Antibody Fv variants against a PRC-barrel domain-containing protein

A histidine wedged between prolines is the most distinctive residue of this site on the PRC-barrel domain-containing protein. Besides its loop, the site includes strands bearing several arginines and a short helical segment.

Target sequence: MPIGVSVSSPPHPGFGTRVRDRRDGRIGTIAGQLVEHDSESGRLLRRRVFVRPLGGGLEWEAGPKDLEAA

Starting Fv: VH: QVQLQQSGPRLVRPSQTLSLTCAISGDSDSKGLYSLSWIRQSPSRGLEWLGRTYPHDTGGNKYAVSVESRITVNPDTSRNQFTLQLNSVTPEDTALYYCARVGLLAEPGDEVFYWGQGTLVTVSS VL: QSALTQPASVSGSPGQSITISCTGTSSDVRNLGFVHWYQQHPDKAPKVLLYEDSDRSSGVSSRFSGSKSGNTASLTISGLQAEDQADYHCQSYARDTIWVFGGGTKLTVL

This is the structural model for those sequences.
């Protein structure tokens, strides 16, 4: 964990929706997220989206702009 | 620059079906993921979420329990629109109706929420 | 009773700071998730001020700030101005991503 970053895991409002990872074409469903804020300012720094493969298996992480509707 | 423009009749008779359309314009992201909702507002109930759909049938529809037996929300992705159909209306369905779009893949600084202008629908004989 | 509880009204003088609370009160909202805040002037659609507890929408003044602790979210307006007089609504999620709204708070600027 970088110093000065606060991490939370709020439910993703798109849980269960089907997405494609634009980087390599993998398709899965949104399974969750981690949200990172600057501990001092509270400013949103990034979202880490976790995607579950359609056939099962290990979830993978993508940024929001790595993903598109499938 | 995304805008939601609502259309539909403003007067509906009891027992008829209320139908509204929400058209989305100004969106350059054809592959974006977002949810599409209908909300209504009345003095007696305040703001009340009615239901939600997704543009590419990539998730399931969800409806508020209070209306789930009478409501249908449908995307029309080819026309960049979505609709509300509420069957068997009564005067208690009189309200301001809003459509809304919520981005599901936003980055910091992105505009996430867009609301339509509102449509006052009166249900009366 | 709304699933989210807000005070019915709050007042303040120009230049003061005020805070509006939003508390989950039903079994479906015991672990308050993301909270969004809306400002609504008379005869206008609600406008999103803050989303996801504290992130300001584009063009929203830094006088508006949000926080959340436990099952209560707060909207704070600093440097109160006459145009801040409006209704304020909180919104969050119940199970299965169902939207729930607070009952609204009327802010009067005296």
């Amino acid at each position: 964990m970088p110093i000065g970053v606060s991490v939370s895991s709020p439910p993703h409002p798109g849980f269960g929706t089907r997405v494609r990872d634009r980087r390599d074409g993998r398709i899965g469903t949104i399974a969750g997220q981690l949200v990172e804020h600057d501990s001092e300012s509270g400013r949103l720094l990034r979202r880490r989206v976790f995607v579950r493969p359609l056939g099962g298996g290990l979830e993978w992480e993508a940024g929001p702009k790595d993903l598109e509707a499938a | 620059q995304v805008q939601l423009q609502q259309s539909g009749p403003r007067l509906v008779r009891p027992s008829q079906t209320l139908s509204l359309t929400c058209a989305i314009s100004g969106d350059s992201d054809s592959k974006g993921l977002y949810s599409l909702s209908w909300i209504r507002q009345s003095p007696s109930r305040g703001l009340e979420w009615l239901g939600r759909t997704y543009p590419h049938d990539t998730g399931g529809n969800k409806y508020a329990v209070s209306v789930e037996s009478r409501i249908t929300v449908n995307p029309d992705t080819s026309r960049n629109q979505f609709t509300l159909q509420l069957n068997s209306v009564t005067p208690e369905d009189t309200a301001l109706y809003y459509c809304a779009r919520v981005g599901l893949l936003a980055e910091p600084g992105d505009e996430v929420f867009y609301w339509g202008q509102g449509t006052l629908v009166t249900v009366s004989s | 009773q709304s699933a989210l509880t807000q005070p019915a009204s709050v007042s303040g003088s120009p230049g003061q700071s005020i805070t509006i609370s939003c508390t989950g009160t039903s079994s479906d909202v015991r672990n308050l998730g993301f909270v969004h805040w809306y400002q609504q002037h008379p005869d206008k659609a609600p406008k999103v001020l803050l989303y996801e507890d504290s992130d300001r929408s584009s063009g929203v003044s830094s006088r508006f700030s949000g926080s959340k602790s436990g099952n209560t979210a707060s909207l704070t307006i600093s440097g109160l101005q006459a145009e801040d007089q409006a209704d304020y609504h909180c919104q969050s999620y119940a199970r299965d991503t169902i939207w729930v709204f607070g009952g609204g708070t009327k802010l009067t600027v005296l």

Every structure and outcome here reflects how a prediction model sees the interface, and none comes from an experiment. Numbering is sequential along each chain. Binder residues are marked VH or VL, and unmarked residues belong to the target. Each design is made from, and compared with, the parent sequence, meaning the best one so far.

1. VL D55Q/T97L changes a CDR-L2 aspartate resting on Leu44 and a CDR-L3 threonine resting on Pro13. Predicted affinity rises sharply, and this becomes the parent sequence. VL Gln55 keeps the Leu44 contact and adds hydrogen bonds to the backbone of Gly42 and Leu44, while VL Leu97 stays on Pro13. The salt bridge from VH Asp110 to Lys65 is lost. Glutamine's longer reach and leucine's greasier surface could both help, and their shares cannot be separated.

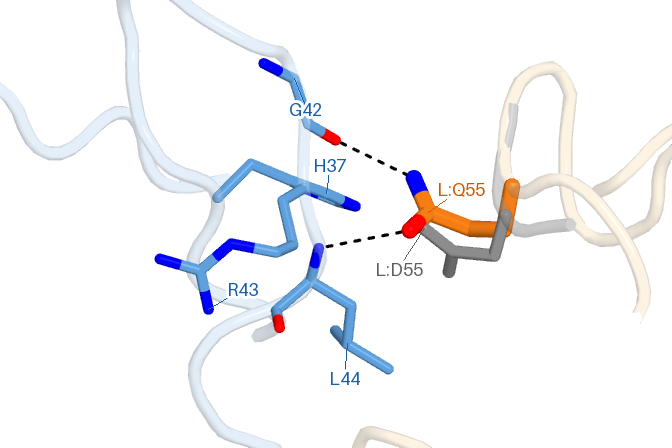
VL D55Q beside Gly42, Arg43 and Leu44, with the old side chain gray, the new one orange and target residues blue. Throughout, dashed lines are the polar contacts of just the one model drawn; the text follows the consensus of the predictions, so the two can differ.

2. VL Y93P/L97D alters two CDR-L3 residues at Pro13, which the tyrosine grazes and the leucine lies against. By the model, this design is far less likely to bind, and it is dropped. VL Pro93 makes no lasting contact, VL Asp97 still meets Pro13, and VH Tyr54 gains a hydrogen bond to that residue's backbone. Proline may distort the binder loop, and a carboxylate probably makes a poor neighbour for a nonpolar ring.

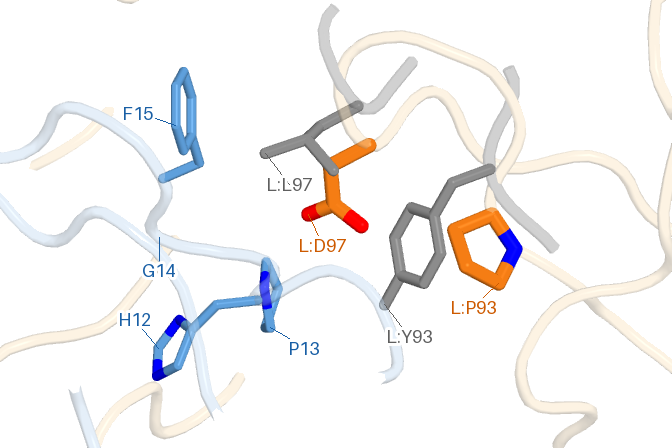
VL Y93P/L97D with the target loop from His12 to Phe15.

3. VH G32S and VL A94D replace a CDR-H1 glycine that skims Ala69 and a CDR-L3 alanine with no regular partner on the target. The modelled interface improves, so both are kept. Neither new side chain holds a target contact. VH Tyr54 gains a hydrogen bond to the Pro13 backbone, while VH Thr58 lets go of Arg18, Ala69 and Ala70. These contacts do not readily explain the gain.

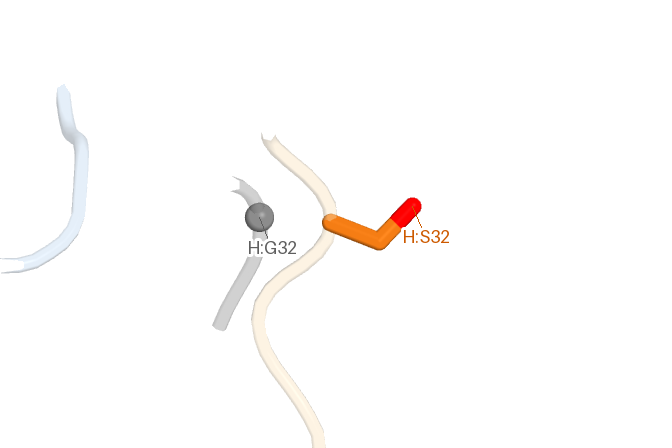
VH G32S, with no target residue near enough to be drawn.

4. VH P108Y and VL F34Y put tyrosines in place of a CDR-H3 proline touching Leu44 and a CDR-L1 phenylalanine touching Pro10 and Val35. The modelled interaction gets weaker, and the parent sequence stands. VH Tyr108 finds no stable partner, VL Tyr34 retains only Pro10, and VL Gln55 loses its hold on Leu44. The larger, more polar side chains seem to fit these nonpolar spots less well, though either could be responsible.

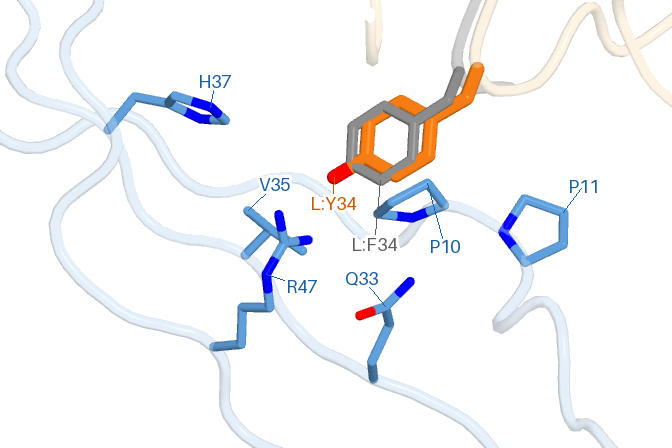
VL F34Y among target residues including Pro10, Val35 and His37.

5. VL E52N neutralizes the CDR-L2 glutamate that forms a salt bridge with Arg47. Predicted affinity falls, so the glutamate stays. VL Asn52 only brushes Leu44 and Arg47. Nearby, VL Ser54 gains a hydrogen bond to the Leu44 backbone and VL Gln55 loses its bond to Gly42. The cost plausibly comes from the missing charge pair, the rearranged bonding along the loop, or both.

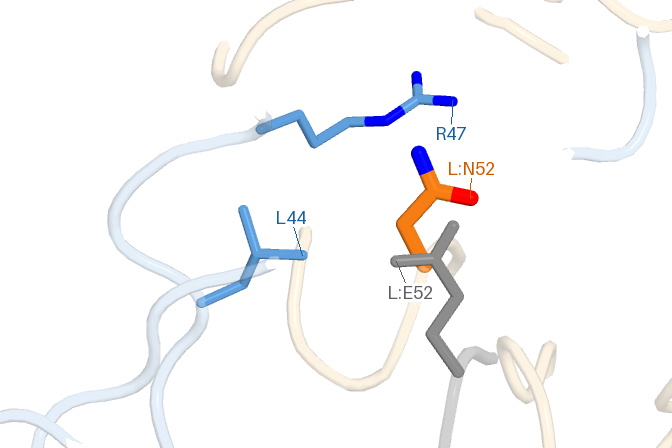
VL E52N next to Leu44 and Arg47.

6. VH Y54A comes with VL S54D. The CDR-H2 tyrosine covers Gly14 and Thr17 and hydrogen-bonds to the Pro13 backbone, whereas the CDR-L2 serine hardly reaches Gly42. The result is far inferior by the score and is set aside. VH Ala54 has none of the tyrosine's contacts, VL Asp54 only skims His37 and Gly42, and VL Gln55 loses its bond to Leu44. Removing the ring is the likeliest cause, since glycine leaves backbone exposed for a flat side chain to cover.

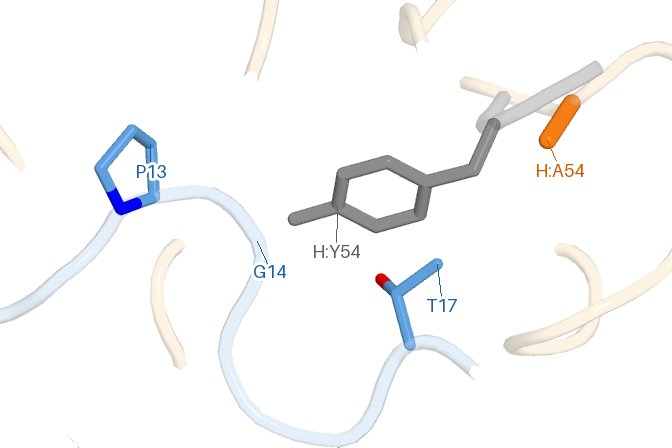
VH Y54A facing Pro13, Gly14 and Thr17.

7. VH Y54F/G103D takes the hydroxyl off that same tyrosine and replaces a CDR-H3 glycine that has no consistent target contact. The modelled interaction gets stronger, and both mutations enter the parent sequence. VH Phe54 still covers Gly14 and Thr17, suggesting that the ring matters more than the bond to Pro13. Arg18 gains a salt bridge with VH Asp57 and a hydrogen bond with the VH His56 backbone, while VL Leu97 slips off Pro13. VH Asp103 stays clear of the target, so any contribution from it is presumably indirect.

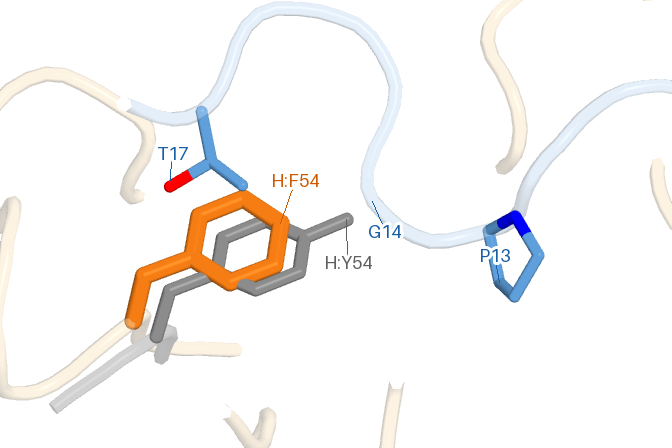
VH Y54F alongside Pro13, Gly14 and Thr17.

8. VH L33Y/L105I swaps two leucines, one in CDR-H1 against Val19 and Ala69, the other in CDR-H3 against Pro64 and Leu67. The modelled interface deteriorates badly, and both leucines stay. VH Tyr33 keeps the old partners, reaches Ile30 and hydrogen-bonds to Thr17, and VH Ile105 still meets Pro64 and Leu67. The contacts alone do not account for the drop, though tyrosine's bulk or isoleucine's branching could strain the fit.

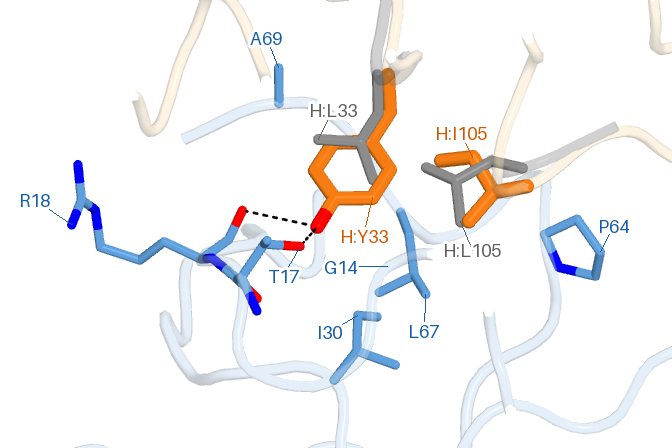
VH L33Y/L105I with target residues including Thr17, Ile30, Pro64, Leu67 and Ala69.

9. VH H56Y is paired with VL Y93L. The CDR-H2 histidine lies on Thr17 and Ala69 and hydrogen-bonds with Arg18, while the VL tyrosine just reaches Pro13. Predicted affinity holds about level, leaving the parent sequence in place. VL Leu93 settles against Pro13, but VH Tyr56 only grazes Arg18. VH Asp57 loses its salt bridge and hydrogen bond to Arg18 as VH Thr58 picks up a backbone bond there. The gains and losses may simply cancel.

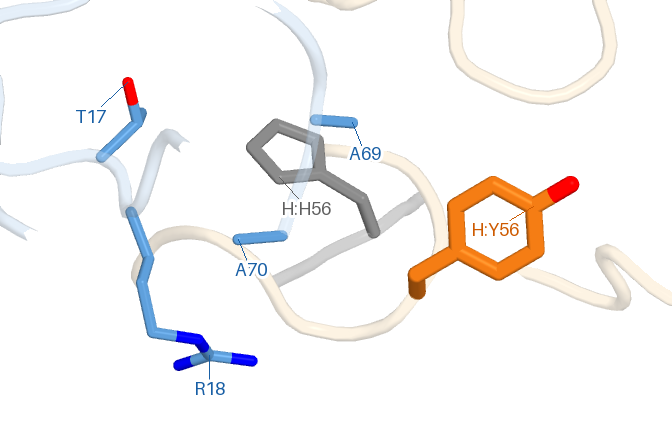
VH H56Y near Thr17, Arg18, Ala69 and Ala70.

10. VH L105I, on its own, changes the leucine seated on Pro64 and Leu67. Predicted affinity falls steeply, and the mutation is discarded. Isoleucine touches the same two residues, but CDR-H2 contacts shift: VH Phe54 leaves Gly14, and VH His56 loses Ala69 and a bond to Arg18, both of which VH Thr58 now engages. Branching next to the backbone probably alters how CDR-H3 sits. This mutation could suffice to explain design 8, which leaves the effect of VH L33Y unknown.

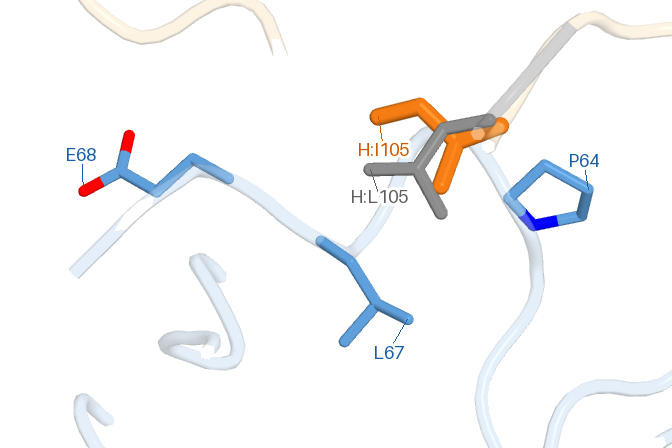
VH L105I beside Pro64, Leu67 and Glu68.

11. VH V102E replaces a CDR-H3 valine that has no persistent contact with the target. The design is more likely to bind, by the model, and becomes the parent sequence. VH Glu102 now leans on Pro13, with no other contact changing. No salt bridge to the target appears, so the benefit may come from a longer side chain whose methylene groups can reach the proline ring.

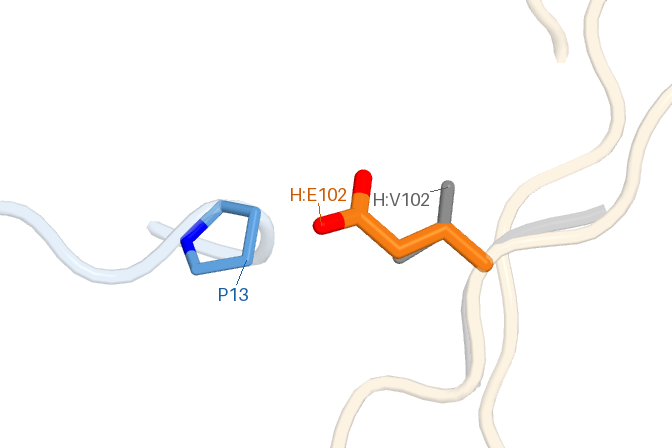
VH V102E next to Pro13.

12. VH H56T puts a small polar residue where histidine meets Thr17, Arg18 and Ala69. The modelled interaction is essentially unchanged, and histidine is retained. VH Thr56 does not engage the target, but the backbones of VH Asp57 and VH Thr58 form new hydrogen bonds with Arg18. The neighbours apparently compensate, even though VH Leu33 loses Val19 and VH Phe54 loses Gly14.

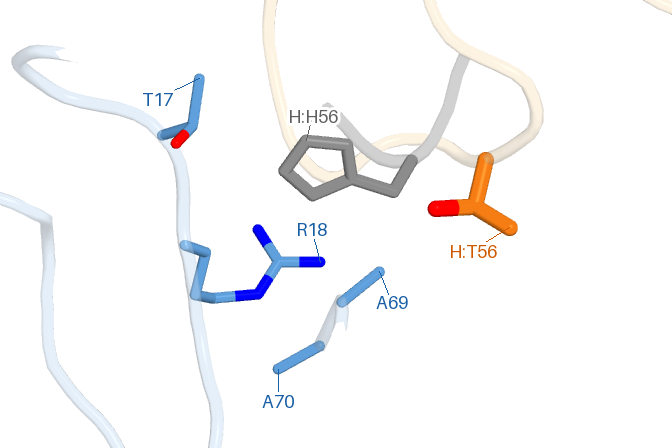
VH H56T with Thr17, Arg18, Ala69 and Ala70.

13. VL Y51E/L97N changes a framework tyrosine at the fringe of Arg47 and the CDR-L3 leucine, which in this parent sequence again rests on Pro13. By the score it is about a tie, so neither is adopted. VL Glu51 makes no lasting contact. VL Asn97 stays against Pro13 and hydrogen-bonds to the backbone of His12 and Pro13. A neutral amide seems able to trade some nonpolar surface for backbone bonds, which the aspartate side chain of design 2 could not donate.

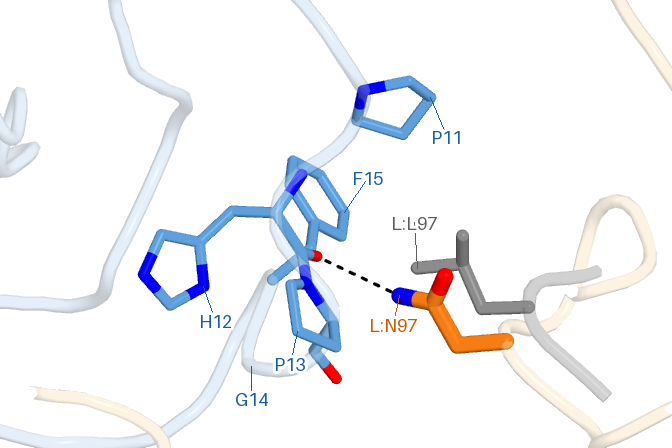
VL L97N along the target loop from Pro11 to Phe15.

14. VH K31R is combined with VL E52S. The CDR-H1 lysine lies against Glu68 and forms a salt bridge with it, pairs its backbone with Ala69 and sits near the like-charged Arg20. The glutamate is the partner of Arg47. Predicted affinity scarcely moves, and the parent sequence is kept. Both salt bridges disappear, although VH Arg31 preserves the other contacts. VL Ser52 is disengaged, but the VH Leu104 backbone now bonds to Arg47 and VH Pro108 reaches Arg46. That may offset the loss, so design 5 does not prove the Arg47 charge pair indispensable.

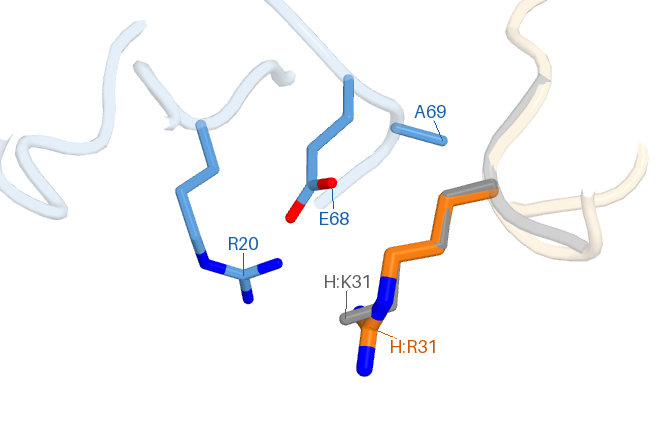
VH K31R near Arg20, Glu68 and Ala69.

15. VH D29S/H56A replaces a CDR-H1 aspartate salt-bridged to Arg22 and the histidine at Thr17, Arg18 and Ala69. The model finds this design about as likely to bind, and it is not carried forward. Neither new residue holds on to the target, while the backbones of VH Asp57 and VH Thr58 again take up Arg18. The histidine looks replaceable, and the Arg22 bridge appears to add little.

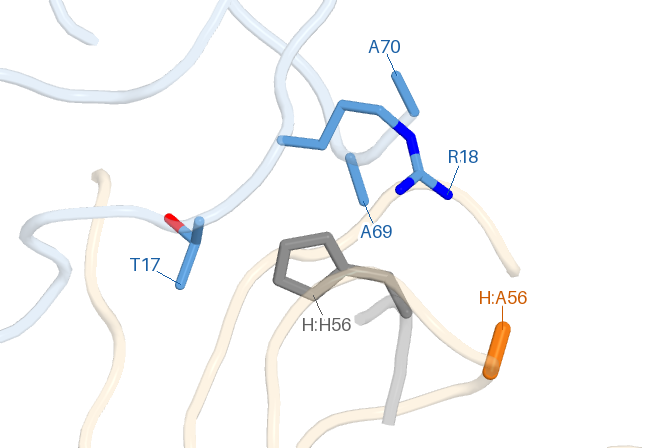
VH H56A beside Thr17, Arg18, Ala69 and Ala70.

16. VH V112G and VL Q55N shorten a CDR-H3 valine that brushes Arg47 and the glutamine that lies along Arg43 and Leu44, bonding to the backbone of Gly42 and Leu44. The modelled interface deteriorates, so neither is kept. VL Asn55 loses those hydrogen bonds and only skims Arg43 and Leu44, and VH Gly112 has no regular contact. Asparagine is probably a methylene too short, like the starting aspartate, though glycine may also loosen CDR-H3.

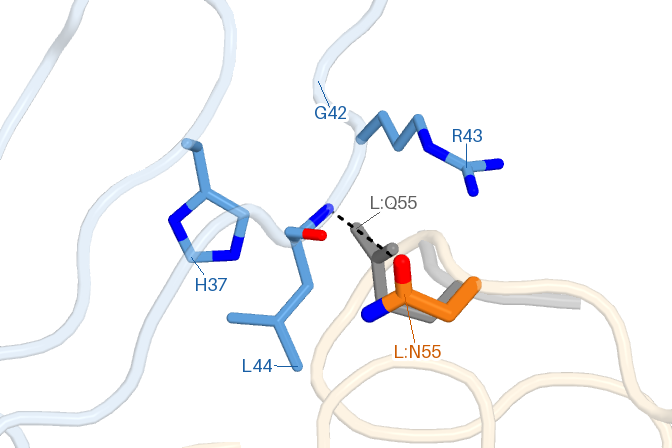
VL Q55N with His37, Gly42, Arg43 and Leu44.

The best sequence overall is design 11, carrying VH G32S/Y54F/V102E/G103D and VL D55Q/A94D/T97L. It is far superior to the start by the score, and its interface is predicted with confidence.

Final Fv: VH: QVQLQQSGPRLVRPSQTLSLTCAISGDSDSKSLYSLSWIRQSPSRGLEWLGRTFPHDTGGNKYAVSVESRITVNPDTSRNQFTLQLNSVTPEDTALYYCAREDLLAEPGDEVFYWGQGTLVTVSS VL: QSALTQPASVSGSPGQSITISCTGTSSDVRNLGFVHWYQQHPDKAPKVLLYEDSQRSSGVSSRFSGSKSGNTASLTISGLQAEDQADYHCQSYDRDLIWVFGGGTKLTVL

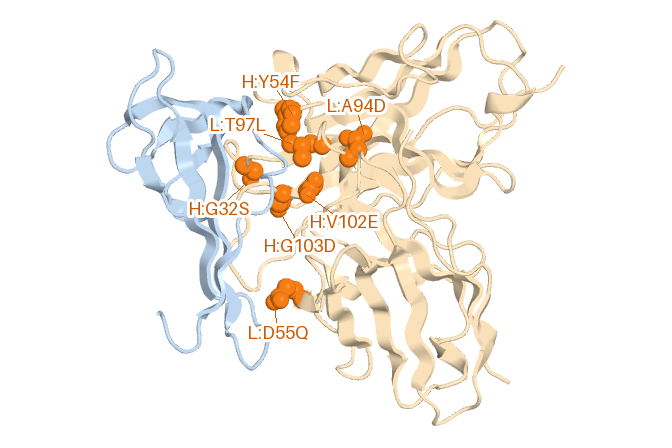
The whole final complex, with the target pale blue, the binder pale orange and side chains that differ from the start as orange spheres.

The predictions favor a binder that closely covers this target's prolines and hydrogen-bonds to its exposed backbone. The clearest preferences, each isolated by a single mutation, are leucine over isoleucine at VH 105 against Pro64 and Leu67, glutamate over valine at VH 102 beside Pro13, and glutamate over asparagine at VL 52 facing Arg47, although serine there is tolerated alongside VH K31R. Paired mutations suggest an aromatic ring at VH 54 over Gly14 and Thr17, and a long amide at VL 55 to reach the backbone of Gly42 and Leu44. Leucine or asparagine appears to suit VL 97, and VH 56 accepts varied side chains, perhaps because its neighbours can hold Arg18.

Also disfavored, with the blame unresolved within each pair, are proline at VL 93 with aspartate at VL 97, and tyrosines in place of VH Pro108 and VL Phe34. Designs that shorten VH 54 or VL 55 fare poorly too. Despite the site's many arginines, the predictions give no general reward for adding acidic residues, and side-chain shape and reach look like the better guides.